# Side-chain swaps in a nanobody against a RelE/ParE family toxin

The target is a type II toxin-antitoxin system RelE/ParE family toxin from Lacticaseibacillus.

Target sequence: MEIRFSSRKLARQLLDQSMRVRAFGWVRARRLAMRLDELTAAETLHEISRYPPVRLHILIGDRAGLCAVDVTANWRLVFAGANDYGVRTTDDAVTTKVLLIAVEDYH

Starting nanobody, numbered sequentially along the chain: QVQLQESGGGLVQSGGSLRLSCAASRNISRPNIMGWYRQAPGNQRELVASILSDGITNYVDSVKGRFTISRDIAENTVYLQMNSLNPEDTAVYYCKGLKGHSETLKAYWGKGTQVTVSS

Predicted complex (target, then binder):
Amino acid sequence: MEIRFSSRKLARQLLDQSMRVRAFGWVRARRLAMRLDELTAAETLHEISRYPPVRLHILIGDRAGLCAVDVTANWRLVFAGANDYGVRTTDDAVTTKVLLIAVEDYH
Amino acid sequence: QVQLQESGGGLVQSGGSLRLSCAASRNISRPNIMGWYRQAPGNQRELVASILSDGITNYVDSVKGRFTISRDIAENTVYLQMNSLNPEDTAVYYCKGLKGHSETLKAYWGKGTQVTVSS
């Protein structure tokens, strides 16, 4: 899938290995690199695993309409999905574009 | 602009070995993940092995102990040594690299090289 970043700060943190390690530590930085590799290799979001360790899921509440994958047990990569036309969607079968929003701690 | 060229595919008997090479025409160092994927007919393309810029490797379970990914930074080349091949390893093997451009991250793929393992 095509990947875009919501901010220059997030892009630097995720694209540069030293910045990624500085921001998130060694374990999370490696997991984030793996998640980026998986997302770019998939044609649609439907190809991304819903099982551990990746556990793709849709967020609810004040984050409704966003998606996440796990980085570690307590950390996730949050993004929005869009179709080929750039229209936001949560239908993973037609999601071909990803806007990365945040890496965050959660429980 | 960025081109990946695979070589080293072919026909080999079960239990045999092959070495795949992937040369990049330009440095694709950011985010510095290179890897090998494979696709058999009727299947999704699957990760085989990847290598990070710090030299850390990842393998799919089915190839662990049989395949080795390595990188020659000076030649801008990644290799896949494939030992103890079996017919289930038959696929088109693709080299993949990631490159960041300002606010985007894009995968670059080679054309693929056929690996066929006869029983």
């Amino acid at each position: 899938m095509e990947i875009r970043f919501s901010s220059r700060k997030l892009a630097r943190q995720l694209l540069d290995q030293s910045m990624r390690v500085r921001a998130f530590g060694w374990v999370r930085a490696r997991r984030l690199a793996m998640r980026l590799d998986e997302l770019t290799a998939a044609e649609t979001l439907h190809e991304i695993s819903r099982y551990p360790p990746v556990r793709l899921h849709i967020l609810i509440g004040d984050r409704a309409g966003l998606c996440a994958v796990d980085v570690t047990a307590n950390w996730r990569l949050v993004f929005a999905g869009a179709n080929d036309y750039g229209v936001r969607t949560t239908d993973d079968a037609v999601t071909t574009k990803v806007l990365l929003i945040a890496v965050e701690d959660y429980h | 602009q960025v081109q990946l060229q695979e070589s080293g595919g072919g026909l080999v008997q079960s239990g045999g070995s092959l070495r795949l090479s992937c040369a990049a025409s330009r440095n694709i160092s950011r985010p510095n993940i290179m890897g090998w994927y494979r696709q058999a007919p009727g299947n999704q393309r699957e990760l085989v092995a990847s290598i990070l810029s710090d030299g850390i490797t990842n393998y799919v379970d089915s190839v662990k102990g049989r395949f080795t990914i390595s990188r020659d930074i000076a030649e801008n080349t990644v290799y896949l040594q494939m030992n103890s091949l079996n017919p289930e390893d038959t696929a088109v093997y693709y080299c993949k690299g990631l490159k960041g451009h300002s606010e985007t991250l894009k995968a670059y793929w080679g054309k693929g090289t056929q690996v066929t393992v006869s029983s």

All structures and binding outcomes below are computed predictions, not measurements.

## Leu105→Lys

Leu105→Lys is flagged as probably far looser than its parent, the starting design. In CDR3, Leu105 forms a backbone hydrogen bond with target strand residue Ile3 and packs against target Ile3, Phe5, Leu15, Leu36 and Thr40. The lysine variant cannot be placed reliably, plausibly in part because a charge suits this largely hydrophobic pocket poorly.

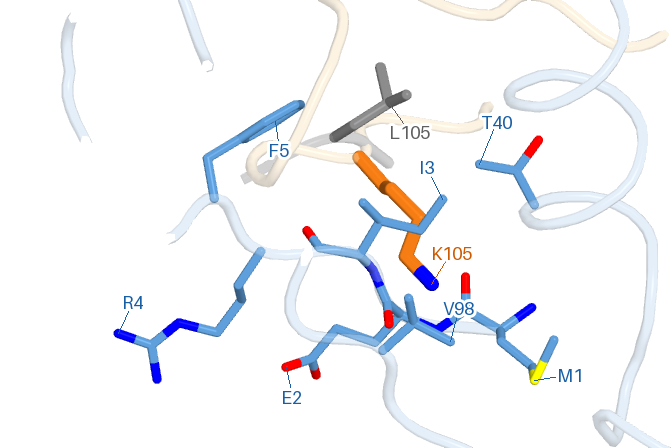
Leu105→Lys laid onto the parent's pose near target Ile3, Phe5 and Thr40, with the old side chain gray, the new one orange and target residues blue. Only one of the repeated predictions is pictured each time, with dashes for its possible hydrogen bonds; the text goes by what most predictions agree on, which may be fewer bonds.

## Pro31→Thr/Ser50→Thr/Ser53→Asn/Leu98→Tyr

With Pro31→Thr/Ser50→Thr/Ser53→Asn/Leu98→Tyr, predicted binding worsens sharply. In the parent, Pro31 in CDR1 grazes target Leu14, Leu15 and Arg20. In CDR2, Ser50 lies near target Asp37 and Ser53 hydrogen-bonds to target Gln17, while Leu98 in CDR3 rests on target Thr40. No dependable pose emerges for the variant, and the loss cannot be assigned to one swap.

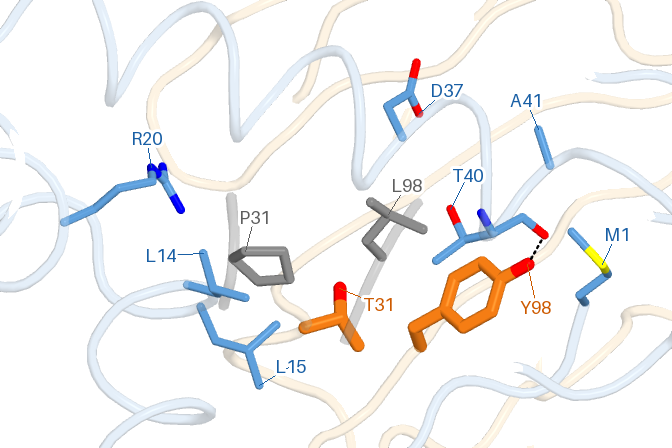
Leu98→Tyr and Pro31→Thr with target Leu14, Leu15, Arg20, Asp37 and Thr40.

## Gly100→Asn

Under Gly100→Asn, modelled binding is severely impaired. The CDR3 glycine only brushes target Leu15, whereas asparagine packs against target Phe5 and Leu15, and the nanobody shifts. Binder Ser50 gains a hydrogen bond to target Asp37, but framework Tyr37 loses its own, and binder Ile33 leaves target Ala33 and Asp37. A polar side chain may be hard to accommodate against this nonpolar patch.

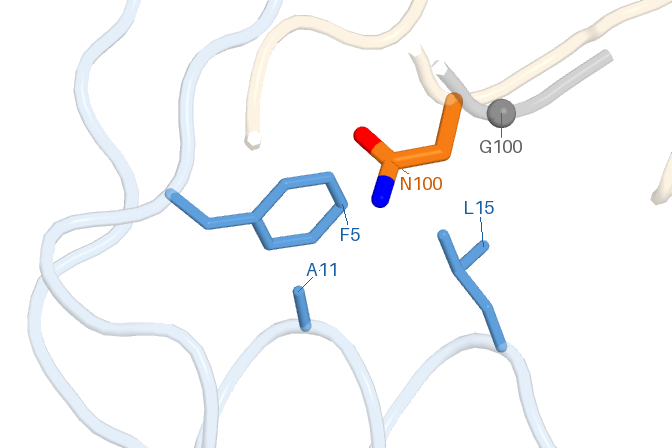
Gly100→Asn with target Phe5, Ala11 and Leu15.

## Leu105→Met

Leu105→Met amounts to a large predicted setback. Methionine keeps the backbone hydrogen bond and all of leucine's packing partners. Elsewhere, binder Asn32 gains a hydrogen bond to the backbone of target Leu15, and binder Ile33 loses contact with target Asp37. These contacts do not explain so large a drop, although the pocket may prefer leucine's branched shape to a flexible, linear chain.

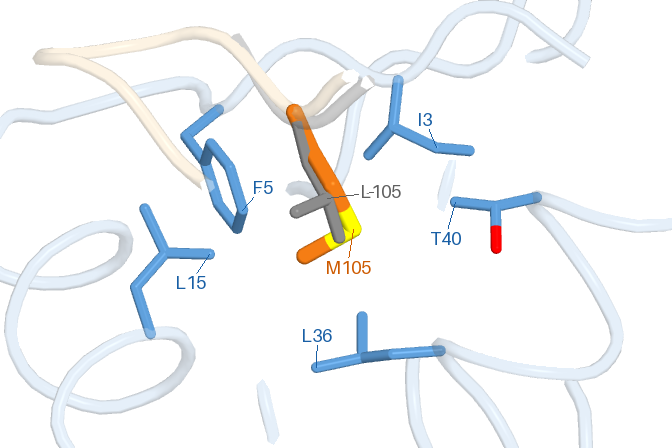
Leu105→Met with target Ile3, Phe5, Leu15, Leu36 and Thr40.

## Pro31→Gly

Pro31→Gly registers as probably tighter than the parent. Both residues touch the target only lightly, proline at Leu14, Leu15 and Arg20, and glycine at Asp16, Gln17 and Arg20. Binder Leu52 now packs on target Gln17, while binder Ser53 loses its hydrogen bond there and binder Ile33 leaves target Ala33. The contacts give no clear reason for the gain, but removing the proline ring may let CDR1 settle more comfortably. This variant becomes the parent.

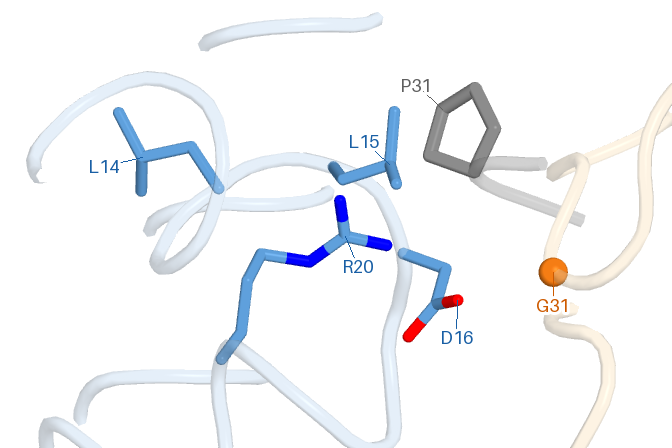
Pro31→Gly with target Leu14, Leu15, Asp16 and Arg20.

## Ser50→His

The computed consequence of Ser50→His is that binding worsens. Where serine hardly reaches target Asp37, histidine hydrogen-bonds to it and packs against both it and target Met34. Binder Ile33 also regains target Ala33. The added contacts do not account for the decline; the ring may be too bulky for this part of the target helix. Ser50 stays.

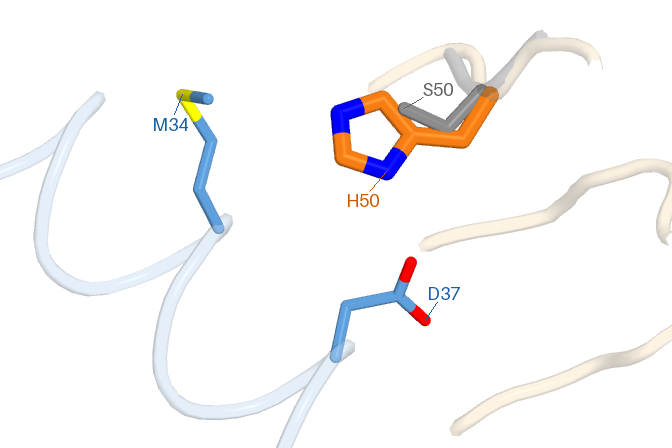
Ser50→His with target Met34 and Asp37.

## Thr104→Ser/Ala107→Leu

Predicted binding under Thr104→Ser/Ala107→Leu is badly impaired. These CDR3 positions flank Leu105: Thr104 skims target Ile3, Arg4 and Phe5, and Ala107 packs on target Thr40. The variant's position on the target is uncertain. Leucine could crowd target Thr40, or serine could support the strand pairing less well than β-branched threonine, but the swaps are not tested separately.

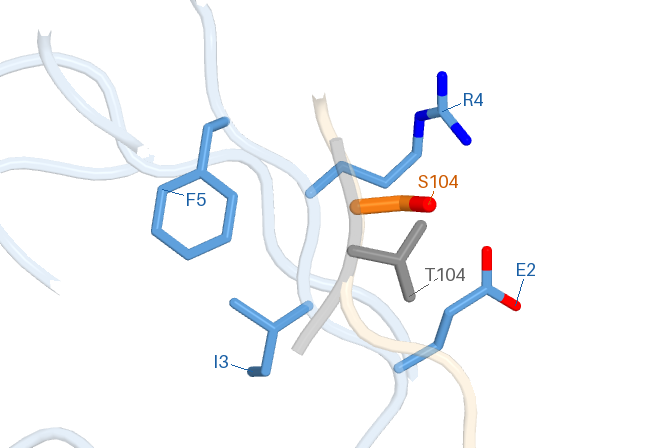
Thr104→Ser with target Glu2, Ile3, Arg4 and Phe5.

## Gly31→Tyr/Leu52→Ser

For Gly31→Tyr/Leu52→Ser, the prediction is a major setback. Tyr31 finds no lasting contact, and Ser52 in CDR2 only grazes target Gln17, where leucine packs on both target Gln17 and Ala33. Binder Ile33, Lys96 and Ala107 also lose packing along the target helix, despite a few new contacts elsewhere. Either added bulk at binder position 31 or lost hydrophobic surface at 52 could be responsible.

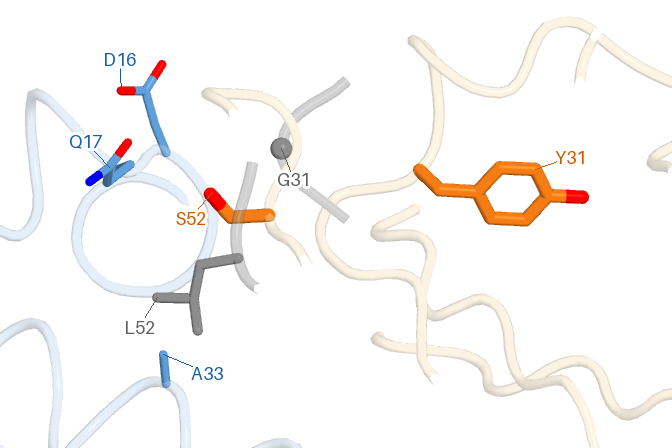
Leu52→Ser and Gly31→Tyr with target Asp16, Gln17 and Ala33.

## Leu98→Ile

Leu98→Ile is flagged as probably looser than the parent. Both isomers pack on target Thr40. Binder Glu103 picks up target Arg8, and binder Leu52 loses target Gln17. The contacts offer little explanation, though branching closer to the backbone may suit this CDR3 position less well.

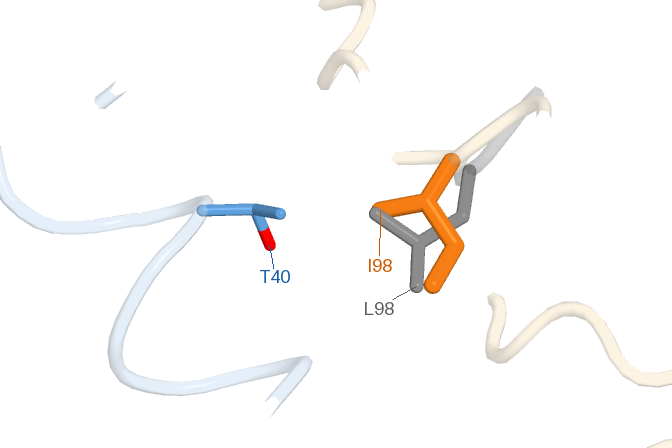
Leu98→Ile with target Thr40.

## Leu52→Trp/Leu98→Tyr

With Leu52→Trp/Leu98→Tyr, computed binding worsens greatly. Tyr98 still meets target Thr40, but Trp52 lies against target Asp37 and Glu38 instead of Gln17 and Ala33, and the nanobody moves. Binder Ile33 and Ser53 form new hydrogen bonds to target Asp37. Framework Tyr37 loses target Asp37 and Ala41, and binder Ile56 loses target Arg30. The two aromatics together appear too large for the parent's arrangement.

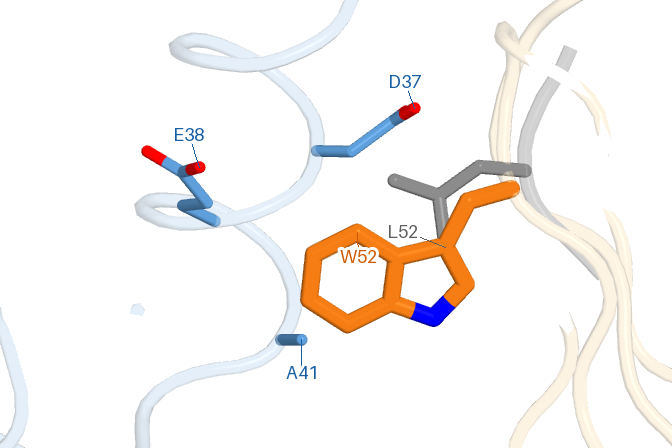
Leu52→Trp with target Asp37, Glu38 and Ala41, the old binder laid onto the new pose.

## Ser50→Asn

Under Ser50→Asn, binding is predicted to be preserved. Asparagine turns a glancing contact with target Asp37 into a hydrogen bond, and binder Asn58 gains packing on target Met34. Target Asp37 already pairs with binder Tyr37 and Lys96, so another partner may add little, as the histidine variant also suggests. The parent keeps Ser50.

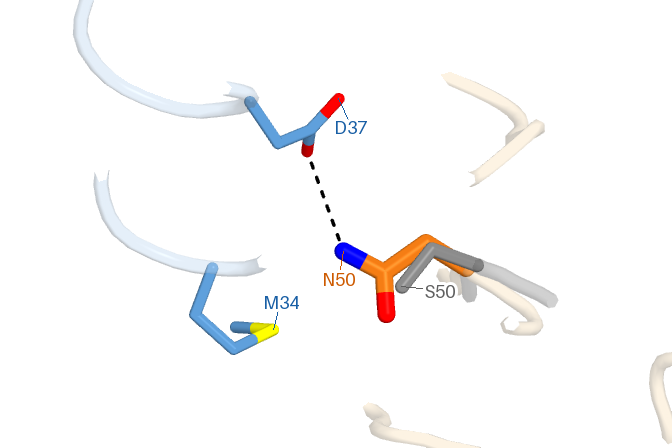
Ser50→Asn with target Met34 and Asp37.

## Gly31→His/Lys96→Arg

Gly31→His/Lys96→Arg comes out as a severe predicted setback. In the parent, Lys96 at the base of CDR3 forms a salt bridge with target Asp37, hydrogen-bonds to target Thr40 and packs on target Thr40 and Ala41. The variant yields no trustworthy pose. Arginine keeps the charge, but its broader tip may not fit this network; histidine also adds bulk to CDR1, so neither swap can be singled out.

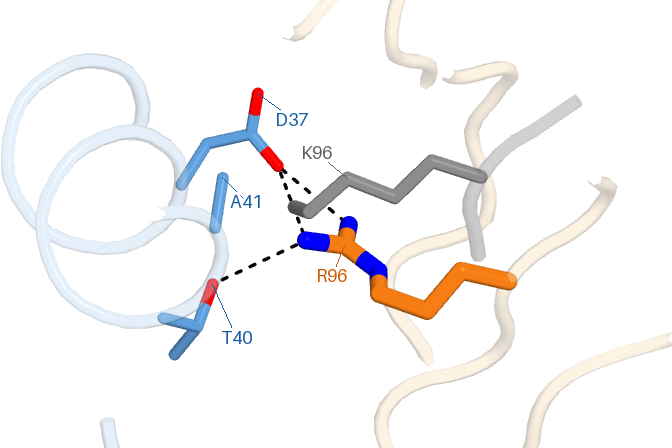
Lys96→Arg with target Asp37, Thr40 and Ala41.

## Ile33→Ala/Leu52→Pro/Glu103→Asp/Leu105→Ile

Ile33→Ala/Leu52→Pro/Glu103→Asp/Leu105→Ile registers as probably looser than the parent. Ala33 and Pro52 reduce packing to faint contacts with target Asp37 and Gln17, respectively, and Pro52 no longer reaches target Ala33. Asp103 and Ile105 keep the backbone hydrogen bonds to target Phe5 and Ile3, but Ile105 trades target Leu36 and Thr40 for Leu15. Thinner packing along the helix is a plausible shared cause.

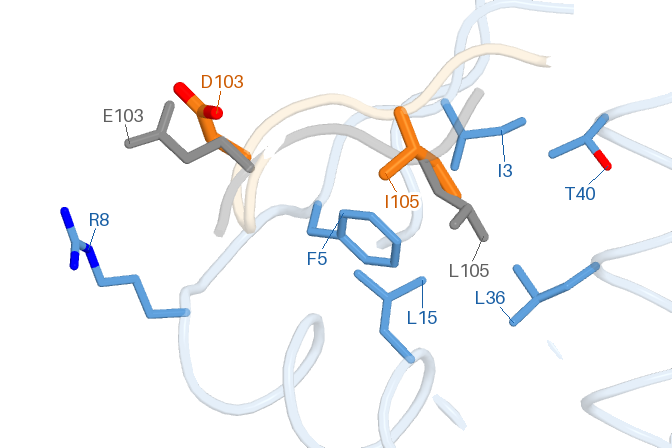
Leu105→Ile and Glu103→Asp with target Ile3, Phe5, Arg8, Leu15, Leu36 and Thr40.

## Asn32→Ile/Ala107→Gly

The modelled consequence of Asn32→Ile/Ala107→Gly is that binding improves. Asn32 in CDR1 has no stable partner, whereas isoleucine packs on target Leu15 and Ala33. Gly107 eases off target Thr40, as does binder Leu105. In CDR2, Leu52 moves from target Gln17 to Arg30, Ser53 regains its hydrogen bond to target Gln17, and Asp54 forms a salt bridge with target Arg30. Covering a nonpolar patch with isoleucine is an attractive explanation, but the glycine may also contribute. Both swaps are carried forward.

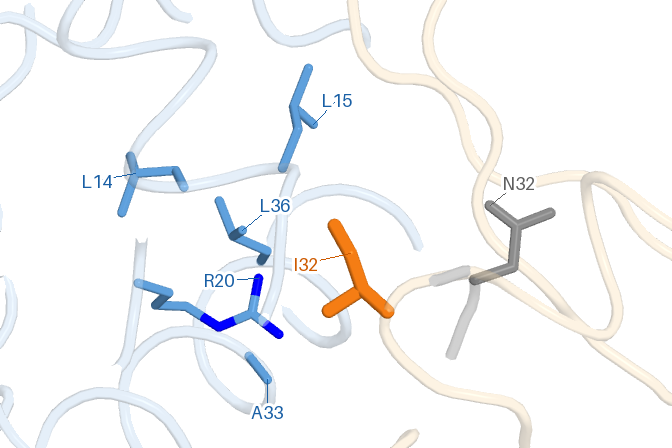
Asn32→Ile with target Leu14, Leu15, Arg20, Ala33 and Leu36.

## Ser53→Gly/Ile56→Tyr/His101→Asp/Lys106→Arg

Under Ser53→Gly/Ile56→Tyr/His101→Asp/Lys106→Arg, predicted binding is improved. In CDR2, Gly53 gives up the hydrogen bond to target Gln17, while Tyr56 keeps target Arg30 and adds Met34. In CDR3, Asp101 brushes target Phe5 and Leu15, where histidine has no steady partner, and Arg106 adds a salt bridge to the existing contact with target Glu2.

Binder Ile33 and Leu52 also close onto target Met34, and the Gly31 backbone hydrogen-bonds to target Arg20, although binder Leu98 loses target Leu36. Fuller burial of the methionine may help, but this variant isolates no swap. All four enter the parent.

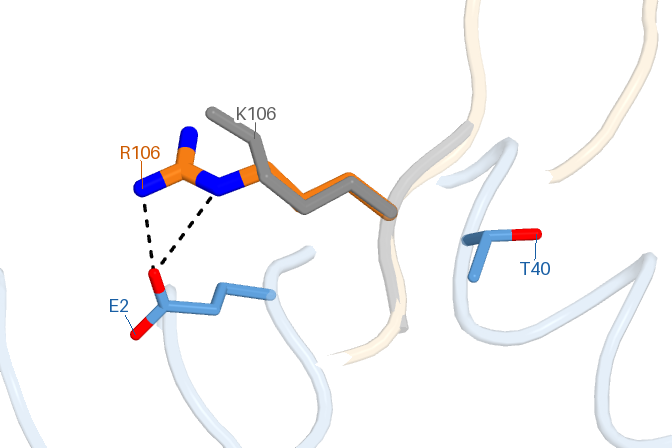
Lys106→Arg with target Glu2 and Thr40.

## Thr104→Ile

Thr104→Ile amounts to a neutral change in predicted binding. Threonine packs on target Arg4; isoleucine does the same and extends to target Glu2, while binder Arg106 loses its packing there. Both residues are β-branched and suit a strand, and extra hydrophobic surface probably gains little beside charged side chains. Thr104 is retained.

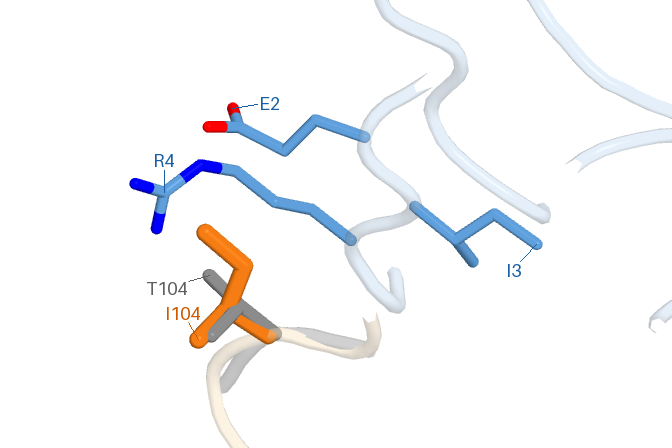
Thr104→Ile with target Glu2, Ile3 and Arg4.

## Arg106→Lys

Arg106→Lys is flagged as probably indistinguishable from the parent. Lysine still packs on target Glu2 but lacks the salt bridge. This reversal suggests that the bridge contributes little and that the earlier four-swap gain comes mainly from the other three changes. The parent keeps Arg106.

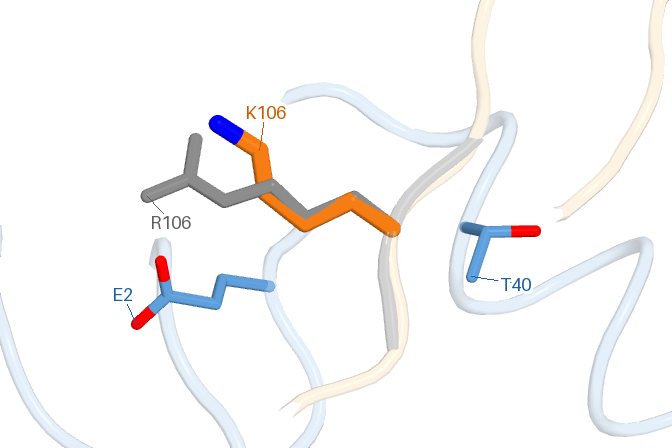
Arg106→Lys with target Glu2 and Thr40.

## Gly53→Leu

With Gly53→Leu, modelled binding holds. Leucine packs on target Gln17, which glycine only grazes, and binder Leu98 regains target Leu36. However, binder Leu52 and Tyr56 leave target Met34, and binder Gly31 loses its hydrogen bond to target Arg20. The gains and losses may cancel, and Gly53 stays.

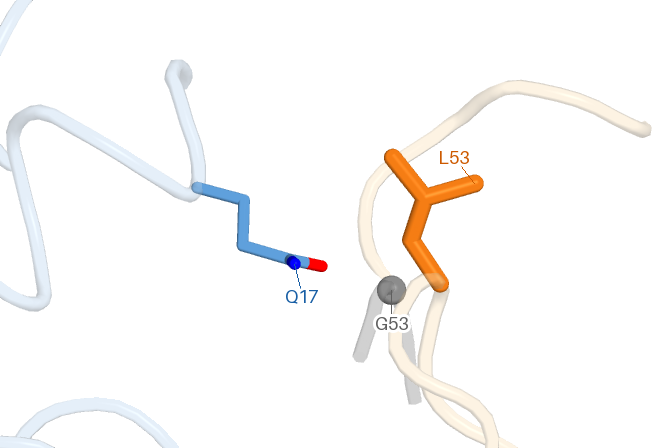
Gly53→Leu with target Gln17.

## The resulting design

The best design carries Pro31→Gly/Asn32→Ile/Ser53→Gly/Ile56→Tyr/His101→Asp/Lys106→Arg/Ala107→Gly. It is predicted to bind far better than the starting nanobody, and its interface is modelled with confidence.

Final sequence: QVQLQESGGGLVQSGGSLRLSCAASRNISRGIIMGWYRQAPGNQRELVASILGDGYTNYVDSVKGRFTISRDIAENTVYLQMNSLNPEDTAVYYCKGLKGDSETLRGYWGKGTQVTVSS

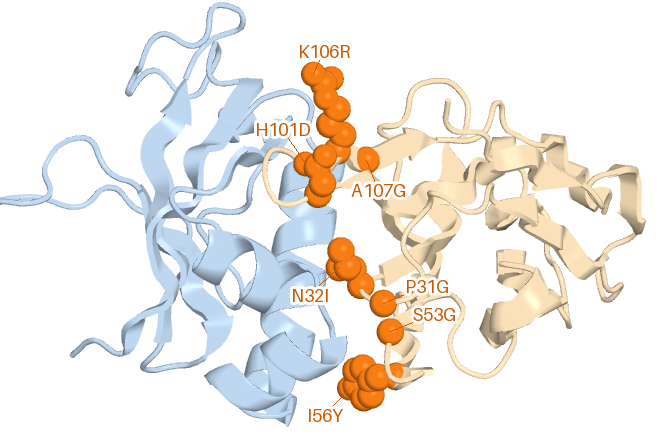
The whole final complex, with the target pale blue, the binder pale orange and side chains that differ from the start as orange spheres.

## What the target wants from a binder

The predictions favor a CDR3 that pairs with the target's N-terminal strand and places Leu105 among target Ile3, Phe5, Leu15 and Leu36. Leucine is preferred there even over methionine. Nearby, Leu98 and Gly100 fare better than their replacements, while binder position 104 accepts threonine or isoleucine and 106 accepts lysine or arginine.

On the target helix, the favored designs keep binder Lys96 against target Asp37 and Thr40, with framework Tyr37 hydrogen-bonded to target Asp37 and, alongside Trp109, covering target Ala41. These three binder residues are never varied alone, so their importance is inferred from contacts.

The predictions also favor flexible glycine at binder position 31 and hydrophobic coverage of target Leu15, Ala33, Met34 and Arg30 by binder Ile32, Ile33, Leu52 and Tyr56, with Asp54 balancing the arginine's charge. Support for this coverage comes from combined swaps. The changes to avoid are a charge at binder position 105, a polar side chain at 100, a ring at 50 and, less certainly, bulk at 31 or a large size change at 52. Added contacts alone do not bring better predicted binding, and variants that shift the nanobody and break the hydrogen bond between binder Tyr37 and target Asp37 fare much worse.